# Changing a resolvase minibinder, side chain by side chain

The target is a resolvase from Lactobacillaceae.

Target sequence: MAKIGYARVSSKEQHLDRQLAALRGVDKLFTDKLSGANTNRPELQKMLAYIREGDIVLVTELDRLGRNNQDLTKIMNTIQNKEATLDVLNLPSMTGIADPNLRQLMSQLHTI

Starting binder: DREAELRRRVAAKAEYIERVPDDAELRALARRMRELLRRNRHARRPRRRLRRLLQRAYQRLFDLAQ

Predicted structure:
């Protein structure tokens, strides 16, 4: 069993540091940087080819893994077919909370 | 023990998912995940079934976030 991290950032934001800190200690890390109009994710494809049965794939949020519902479904099906487990470190609990002010505050505090 | 670690991670996700207060589907998925963890303490698997339930919960959470 190996812990496999995946991170995805735009080319100029500091959020990579938060993802790298949250993914510290994984056995292998794959990172994509989006550059302008190019949305290719070659490291995601390498990660999907690399994982094996019993591995744990870690991402900080669901939207680091999938761009939309169909994209996420395809990626998660691939992980499932490899008999690996996806662990999303920060689930979007704030979307189930009706108060948008609280939701914004919680995201700034790095809560769950 | 890697199996114990996997079970702890899945159990934590089920607990978290059940606390989303306005979604009956997530609560039902979390209950099914916890029941599978309880009944299969010695299990070779149903790890495939647990992963499937977890994936359905992730999909629902993603949809709710849109």
């Amino acid at each position: 069993m190996a812990k496999i991290g995946y991170a995805r950032v735009s080319s100029k934001e500091q959020h990579l540091d938060r993802q790298l800190a949250a993914l510290r200690g994984v056995d292998k890390l794959f990172t994509d940087k989006l550059s302008g109009a190019n949305t290719n994710r070659p490291e995601l494809q390498k990660m999907l080819a690399y994982i094996r049965e019993g591995d744990i794939v870690l991402v900080t949020e669901l939207d680091r893994l999938g761009r939309n519902n169909q994209d996420l479904t395809k990626i998660m099906n691939t992980i499932q077919n490899k008999e690996a487990t996806l662990d999303v470190l920060n689930l979007p609990s704030m979307t189930g909370i009706a108060d948008p002010n609280l939701r914004q505050l919680m995201s700034q505090l790095h809560t769950i | 023990d890697r199996e114990a670690e996997l079970r702890r991670r899945v159990a934590a996700k089920a607990e978290y998912i059940e606390r989303v207060p306005d979604d009956a589907e997530l609560r039902a998925l979390a209950r099914r995940m916890r029941e599978l963890l309880r009944r299969n303490r010695h299990a070779r698997r149903p790890r495939r079934r647990l992963r499937r339930l977890l994936q359905r919960a992730y999909q629902r959470l993603f949809d709710l976030a849109q």

All structures and binding effects here are computed predictions, with no experimental measurements behind them.

## K13S

The binder's K13, in helix 1, forms a salt bridge with target D87, hydrogen-bonds to the backbone of V88, and lies against V88 and L91. With serine there, predicted binding is much weaker, and the binder has no reliable placement. Serine probably lacks both the reach and the charge for this job.

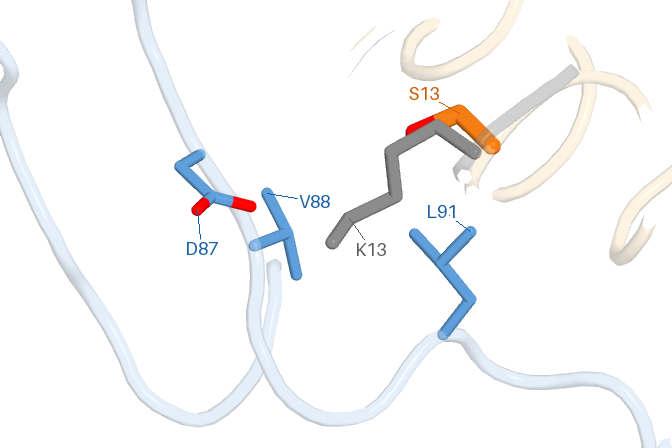
K13S overlaid on the parent's pose, with the old side chain in gray, the new one in orange, and target D87, V88 and L91 in blue. In every panel, a dashed line is a polar contact in that particular model; some don't hold up in repeat predictions, and the text doesn't count them.

## R48I and Y58E

Both changes fall in binder helix 3. R48 pairs with target E83 and bonds to Q80 through its own backbone. Y58 sits among target L62, M76, L86, V88 and L91, hydrogen-bonding to the L86 and V88 backbones.

The candidate is a far poorer predicted binder, with no dependable pose. Putting a charge in that hydrophobic pocket is a likely cause, though R48I may contribute.

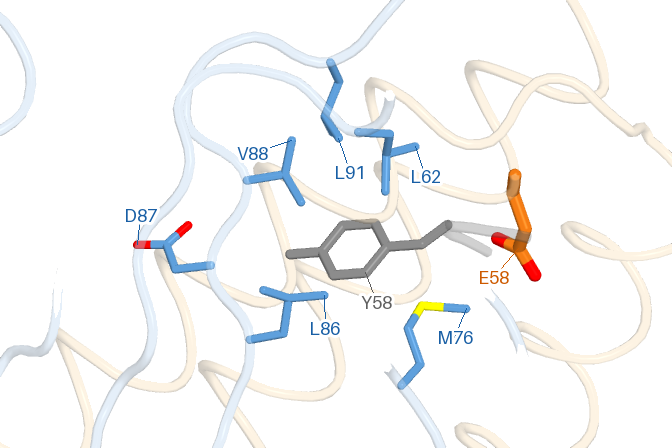
Y58E overlaid on the parent's pose, among target L62, M76, L86, V88 and L91.

## Y16E and Q55K

Y16, in binder helix 1, touches target L91, while Q55, in helix 3, touches target M76 and hydrogen-bonds to N77. Predicted binding is essentially unchanged, and the parent sequence stays. The new residues keep those contacts, suggesting some tolerance at these positions, although binder K13 no longer rests against target V88.

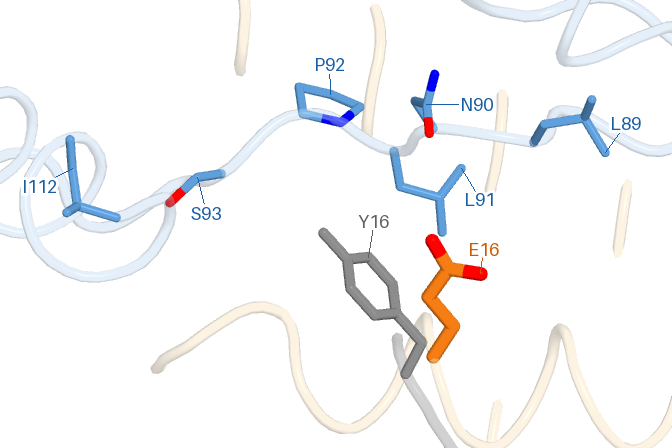
Y16E beside target L91, P92 and S93.

## F62E

Glutamate replaces F62 in binder helix 3, where the ring nestles against target L62, N68, N69 and L72. The predicted loss is large, and the binding geometry becomes uncertain. A carboxylate is presumably costly to strip of water and place beside leucines.

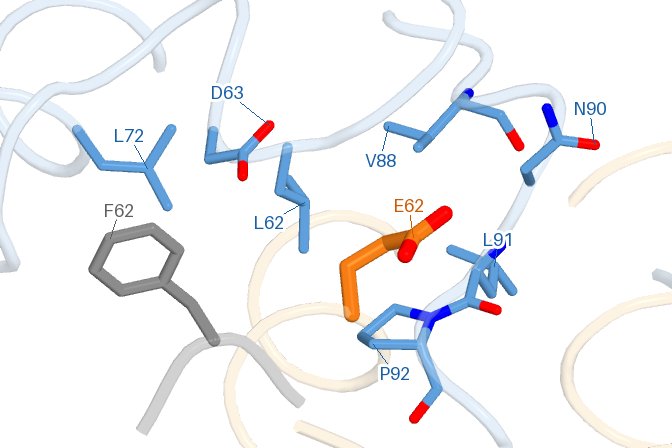
F62E overlaid on the parent's pose, near target L62, D63 and L72.

## R51H and Y58N

R51, in binder helix 3, lies along target E83 and T85, forming a salt bridge with E83. It becomes histidine, while the pocket-filling Y58 becomes asparagine. The modelled interaction gets much weaker, and no convincing complex emerges. Asparagine is neutral, so losing the ring may matter even without added charge, but histidine could also forfeit the salt bridge.

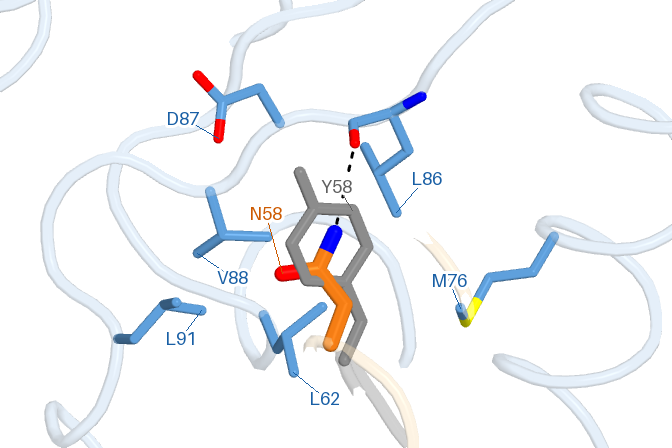
Y58N among target L62, M76, L86, V88 and L91.

## R51L and A65N

This candidate swaps binder R51, the partner of target E83, for leucine. It also puts asparagine at A65, which touches target P92 from the end of helix 3. The result is a large predicted gain, and this becomes the parent sequence.

L51 still touches target E83 and T85 without the salt bridge, and N65 stays against P92. Elsewhere, binder L6 gains contact with target M1, and binder R45 with target G54. These contacts do not readily explain the gain, or show which change supplies it.

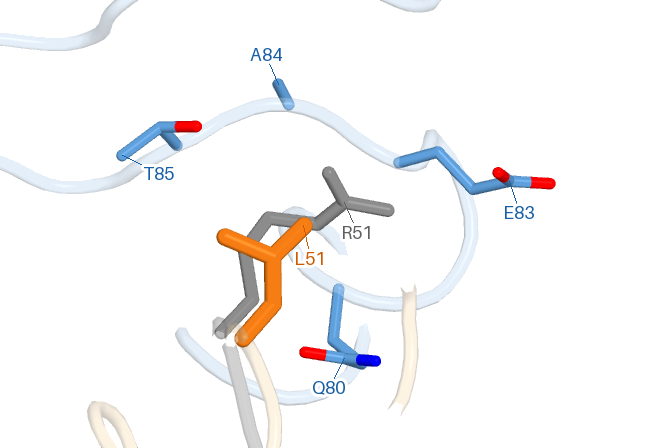
R51L beside target Q80, E83, A84 and T85.

## N65L

The binder's new N65, next to target P92, becomes leucine. This is predicted to weaken binding sharply. L65 keeps P92 and also reaches target I97, while binder R45 loses target G54. A polar residue may suit this helix end better, despite leucine's extra hydrophobic contact.

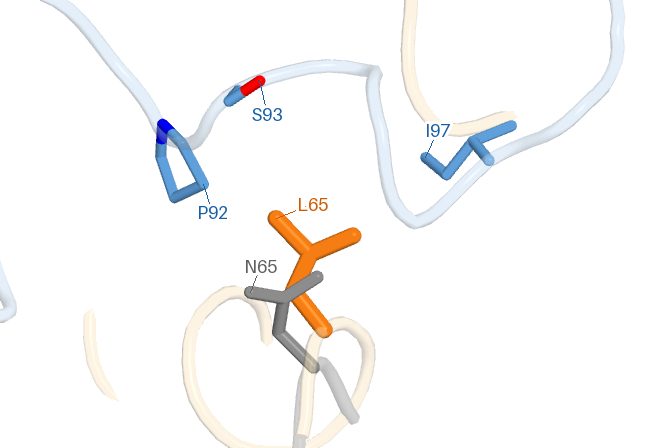
N65L near target P92, S93 and I97.

## V20L and F62L

Leucine replaces both V20, which touches target I97 from helix 1, and F62, the ring against target L62, N68, N69 and L72. Predicted binding is far weaker.

Binder L20 now meets target S93. The leucine at binder position 62 touches target L62, L72 and M76 and makes a backbone hydrogen bond to N69, but binder Y58 loses target L62. Removing the ring may shift helix 3, though the two changes cannot be separated.

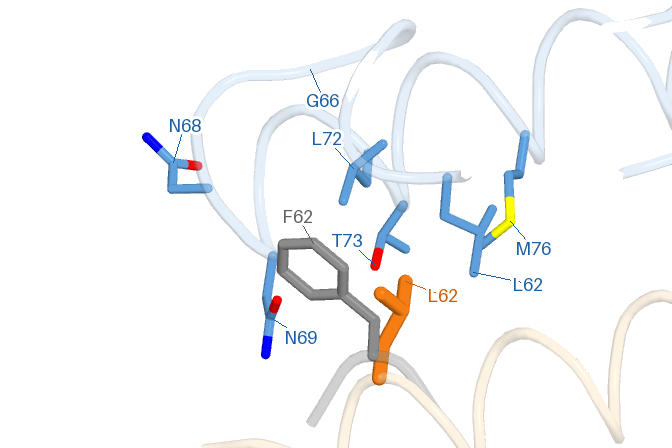
F62L among target L62, N68, N69, L72 and M76.

## Y16T and R45V

In the current parent, binder Y16 touches target L91 and hydrogen-bonds to S93 and the L91 and P92 backbones. R45, in a binder loop, touches target E53 and G54 and forms a salt bridge with E53. Changing them to threonine and valine gives a poorer predicted binder.

T16 keeps only its L91 contact, and V45 has no lasting partner. The missing polar interactions at either site could account for the loss.

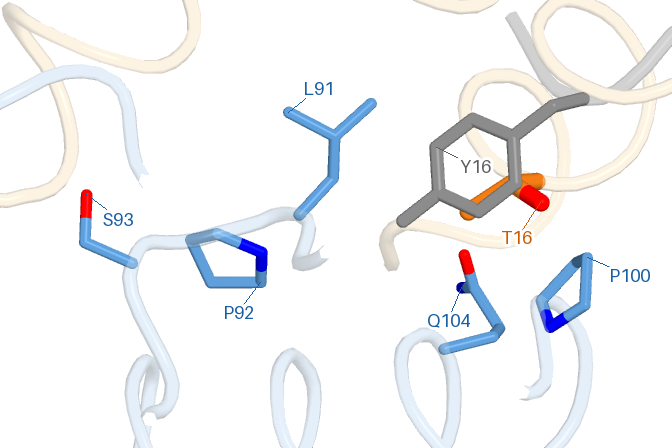
Y16T beside target L91, P92 and S93.

## F62V

Here the binder's F62 alone changes, putting valine where the ring meets target L62, N68, N69 and L72. The modelled interaction gets much weaker. Valine reaches only N69 and L72, and binder Y58 again loses target L62. Hydrophobic character seems insufficient without the ring's size and shape.

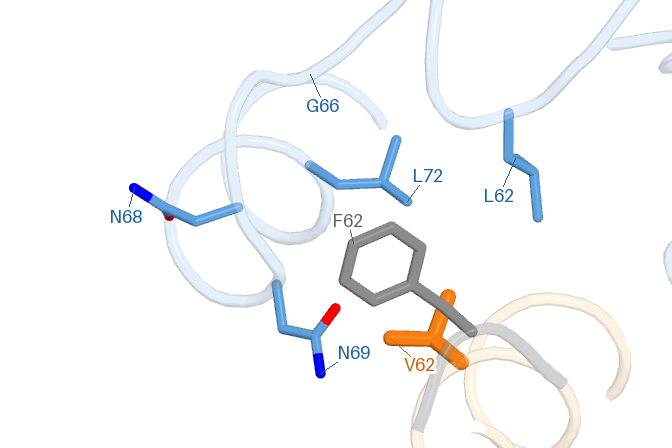
F62V near target L62, N68, N69 and L72.

## R2H and L51G

At the start of helix 1, binder R2 touches target M1, bonds to its backbone and pairs with D27. Binder L51 rests on target E83 and T85. Replacing them with histidine and glycine is predicted to weaken binding.

H2 still touches M1 but loses the polar interactions, and G51 only grazes target Q80. Either could hurt, and glycine may also loosen helix 3.

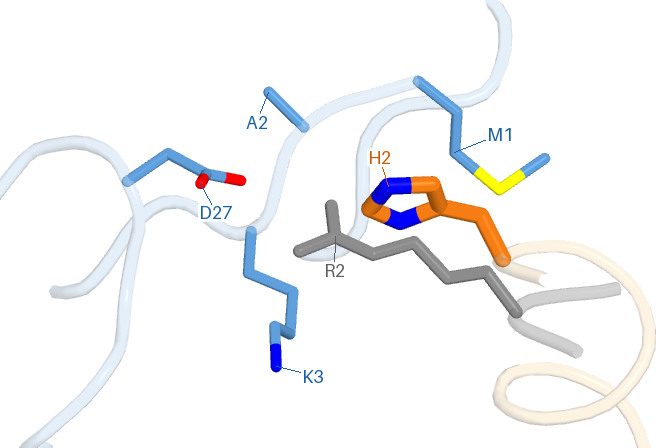
R2H near target M1, K3 and D27.

## L6Q and R9M

In binder helix 1, L6 touches target M1, I56 and T85, while R9 forms a salt bridge with target D87 close to the like-charged K3. Glutamine and methionine at these sites bring a large predicted loss.

Q6 keeps its neighbors and adds a hydrogen bond to T85, while M9 touches D87 with no charge to offer. The lost salt bridge, or a polar group beside I56, plausibly outweighs the new bond.

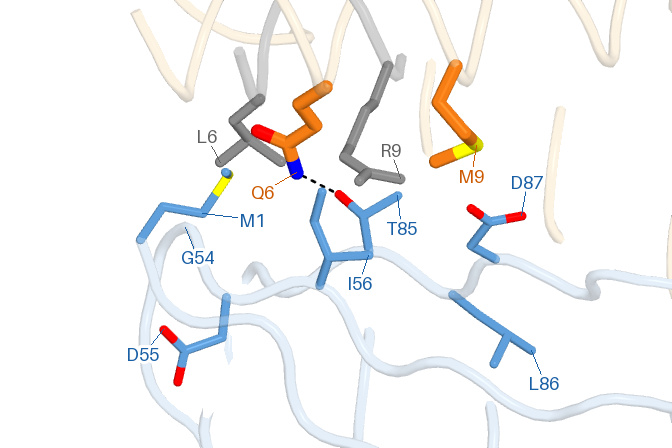
L6Q and R9M with target M1, I56, T85 and D87.

## F62Y and N65L

This candidate adds a hydroxyl to binder F62, beside target L62, N68, N69 and L72, and replaces N65, beside target P92, with leucine. It is a much poorer predicted binder.

Y62 keeps the ring's contacts and adds hydrogen bonds to the target's R67 and N68 backbones, and L65 still touches P92. Since N65L alone gives a large predicted loss, tyrosine need not be at fault.

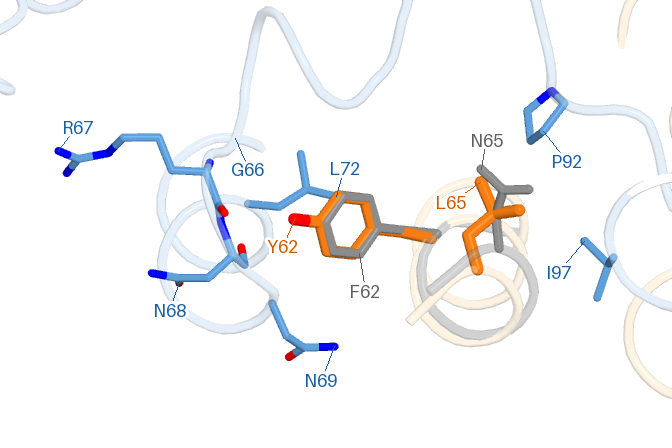
F62Y and N65L with target R67, N68, N69, L72 and P92.

## Q55I and Y58M

Binder Q55, which contacts target M76 and N77, becomes isoleucine. Y58, bonded to the target's L86 and V88 backbones, becomes methionine. Predicted binding weakens greatly, leaving the binder's position unresolved. Methionine is hydrophobic but has neither ring nor hydroxyl, a likely problem alongside the loss of Q55's polar group.

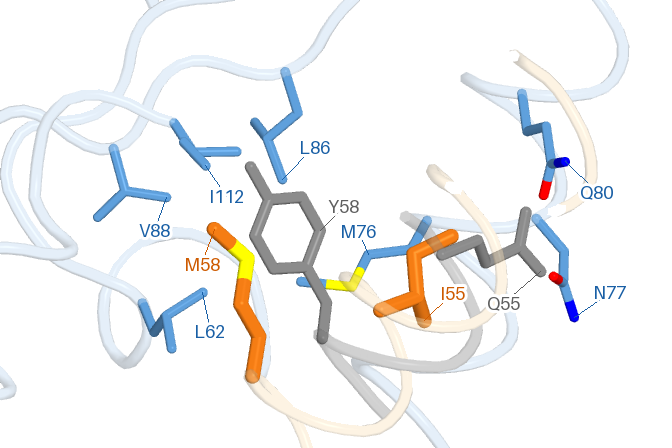
Y58M and Q55I with target M76, N77, L86 and V88.

## K13R and Y58F

These changes alter binder K13, the partner of target D87, and Y58 in the hydrophobic pocket. Both old side chains hydrogen-bond to the target's V88 backbone. The predicted loss is large, with no trustworthy pose.

Phenylalanine lacks tyrosine's hydroxyl, and arginine has a bulkier tip than lysine. Either could upset a precise fit around V88, however conservative the swaps look.

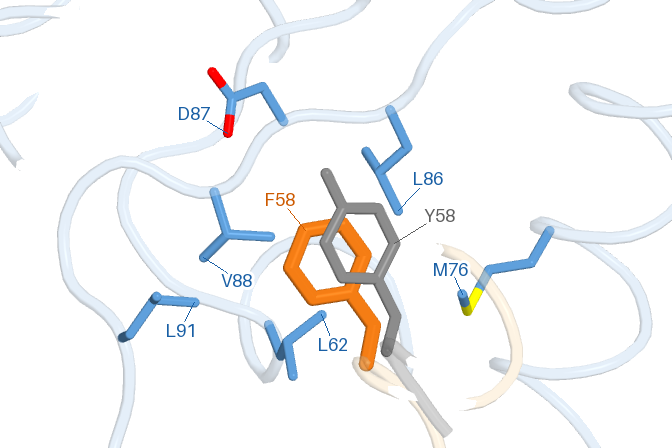
Y58F among target L62, M76, L86, V88 and L91.

## L61E

Glutamate replaces binder L61, which covers target L91 and P92 from helix 3. The modelled interaction gets far weaker, and the chains find no well-defined arrangement. This nonpolar patch probably offers nothing to compensate a buried charge.

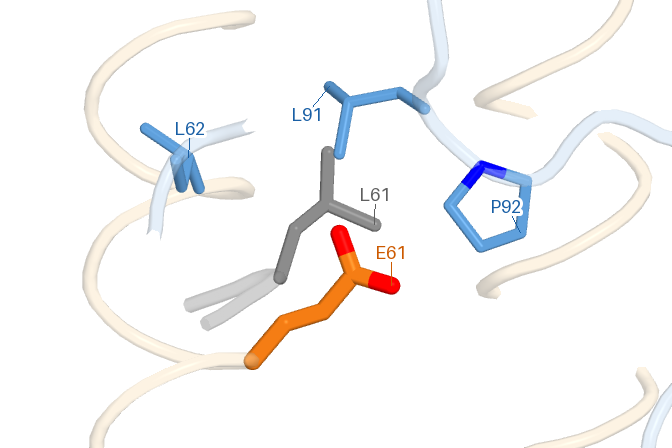
L61E near target L62, L91 and P92.

## Y58S and F62Y

Binder Y58, in the pocket by target M76 and V88, shrinks to serine, while F62, against target N69 and L72, becomes tyrosine. Together they are predicted to weaken binding severely, and the binder cannot be placed with confidence. An emptied pocket is the likelier cause, given the other candidates lacking Y58, but neither change is tested alone.

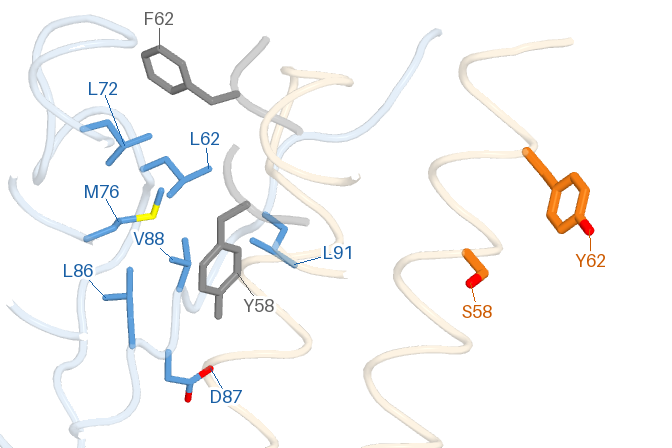
Y58S and F62Y overlaid on the parent's pose, with target L62, L72, M76 and V88.

## L51R

Binder L51, against target E83 and T85, returns to arginine while N65 stays. Predicted binding is stronger, and this candidate becomes the parent sequence.

R51 restores the E83 salt bridge and hydrogen-bonds to the target's A84 backbone, which probably explains the gain. Binder Q55 also moves its hydrogen bond from target N77 to the M76 backbone. With R51L undone, the earlier predicted gain can be credited to A65N.

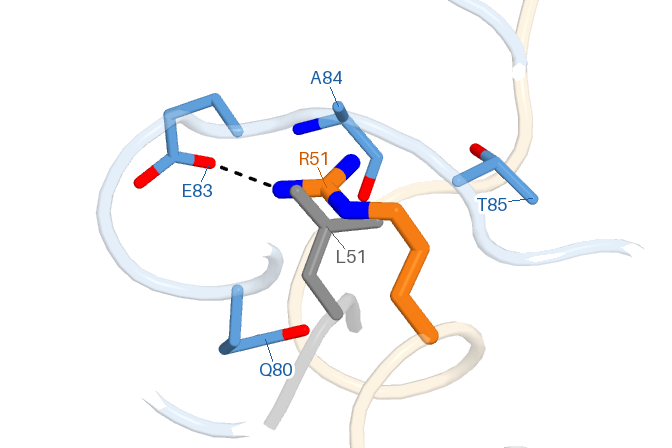
L51R beside target Q80, E83, A84 and T85.

## R51E

Glutamate reverses the charge of binder R51, which engages target E83, A84 and T85. This makes a far poorer predicted binder. E51 touches and hydrogen-bonds to T85 but loses E83 and A84, consistent with repulsion between the two glutamates.

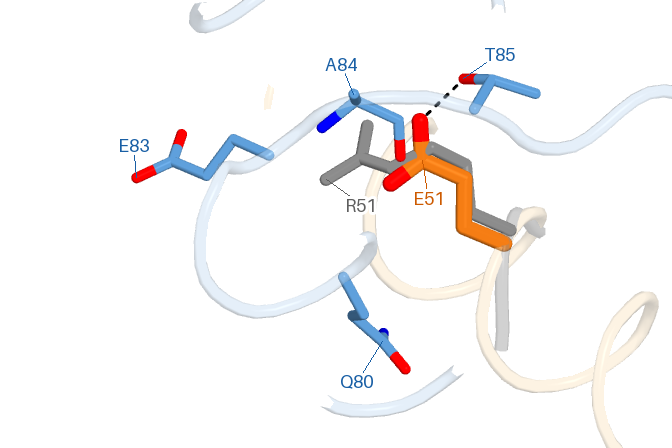
R51E beside target Q80, E83, A84 and T85.

## The final design: A65N

The best design is the L51R candidate, which differs from the start only by A65N and is a much better predicted binder. Both alanine and asparagine touch target P92, so the local contacts leave the reason open.

Final binder: DREAELRRRVAAKAEYIERVPDDAELRALARRMRELLRRNRHARRPRRRLRRLLQRAYQRLFDLNQ

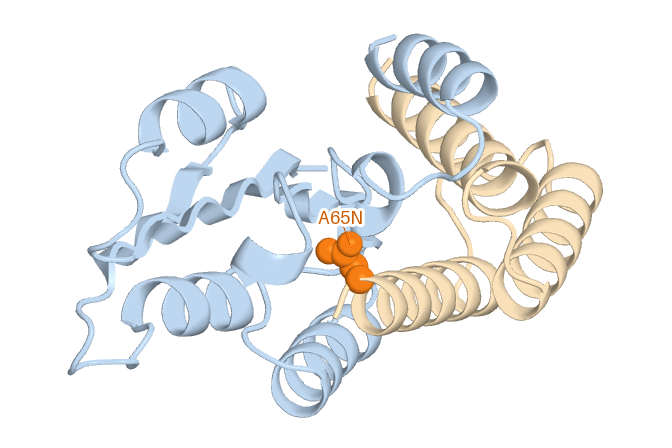
The whole final complex, with the target in pale blue, the binder in pale orange and the A65N side chain as orange spheres.

## What this target wants from a binder

The predictions favor a hydrophobic core on binder helix 3. Tyrosine at 58 fills the pocket around target M76 and V88 while bonding to its backbone, phenylalanine at 62 spans target L62 to L72, and leucine at 61 covers target L91 and P92. Every candidate lacking Y58 shows a large predicted loss, though each carries a second change.

Around that core, they favor positive side chains facing the target's acids: lysine at 13 and probably arginine at 9 for D87, and arginine at 51 for E83. At binder position 65, asparagine does better than alanine or leucine. Positions 16 and 55 appear more forgiving, at least for Y16E with Q55K.

The predictions argue against glutamate at binder positions 51, 61 or 62, a short side chain at 13, smaller replacements for the rings at 58 and 62, and leucine at 65.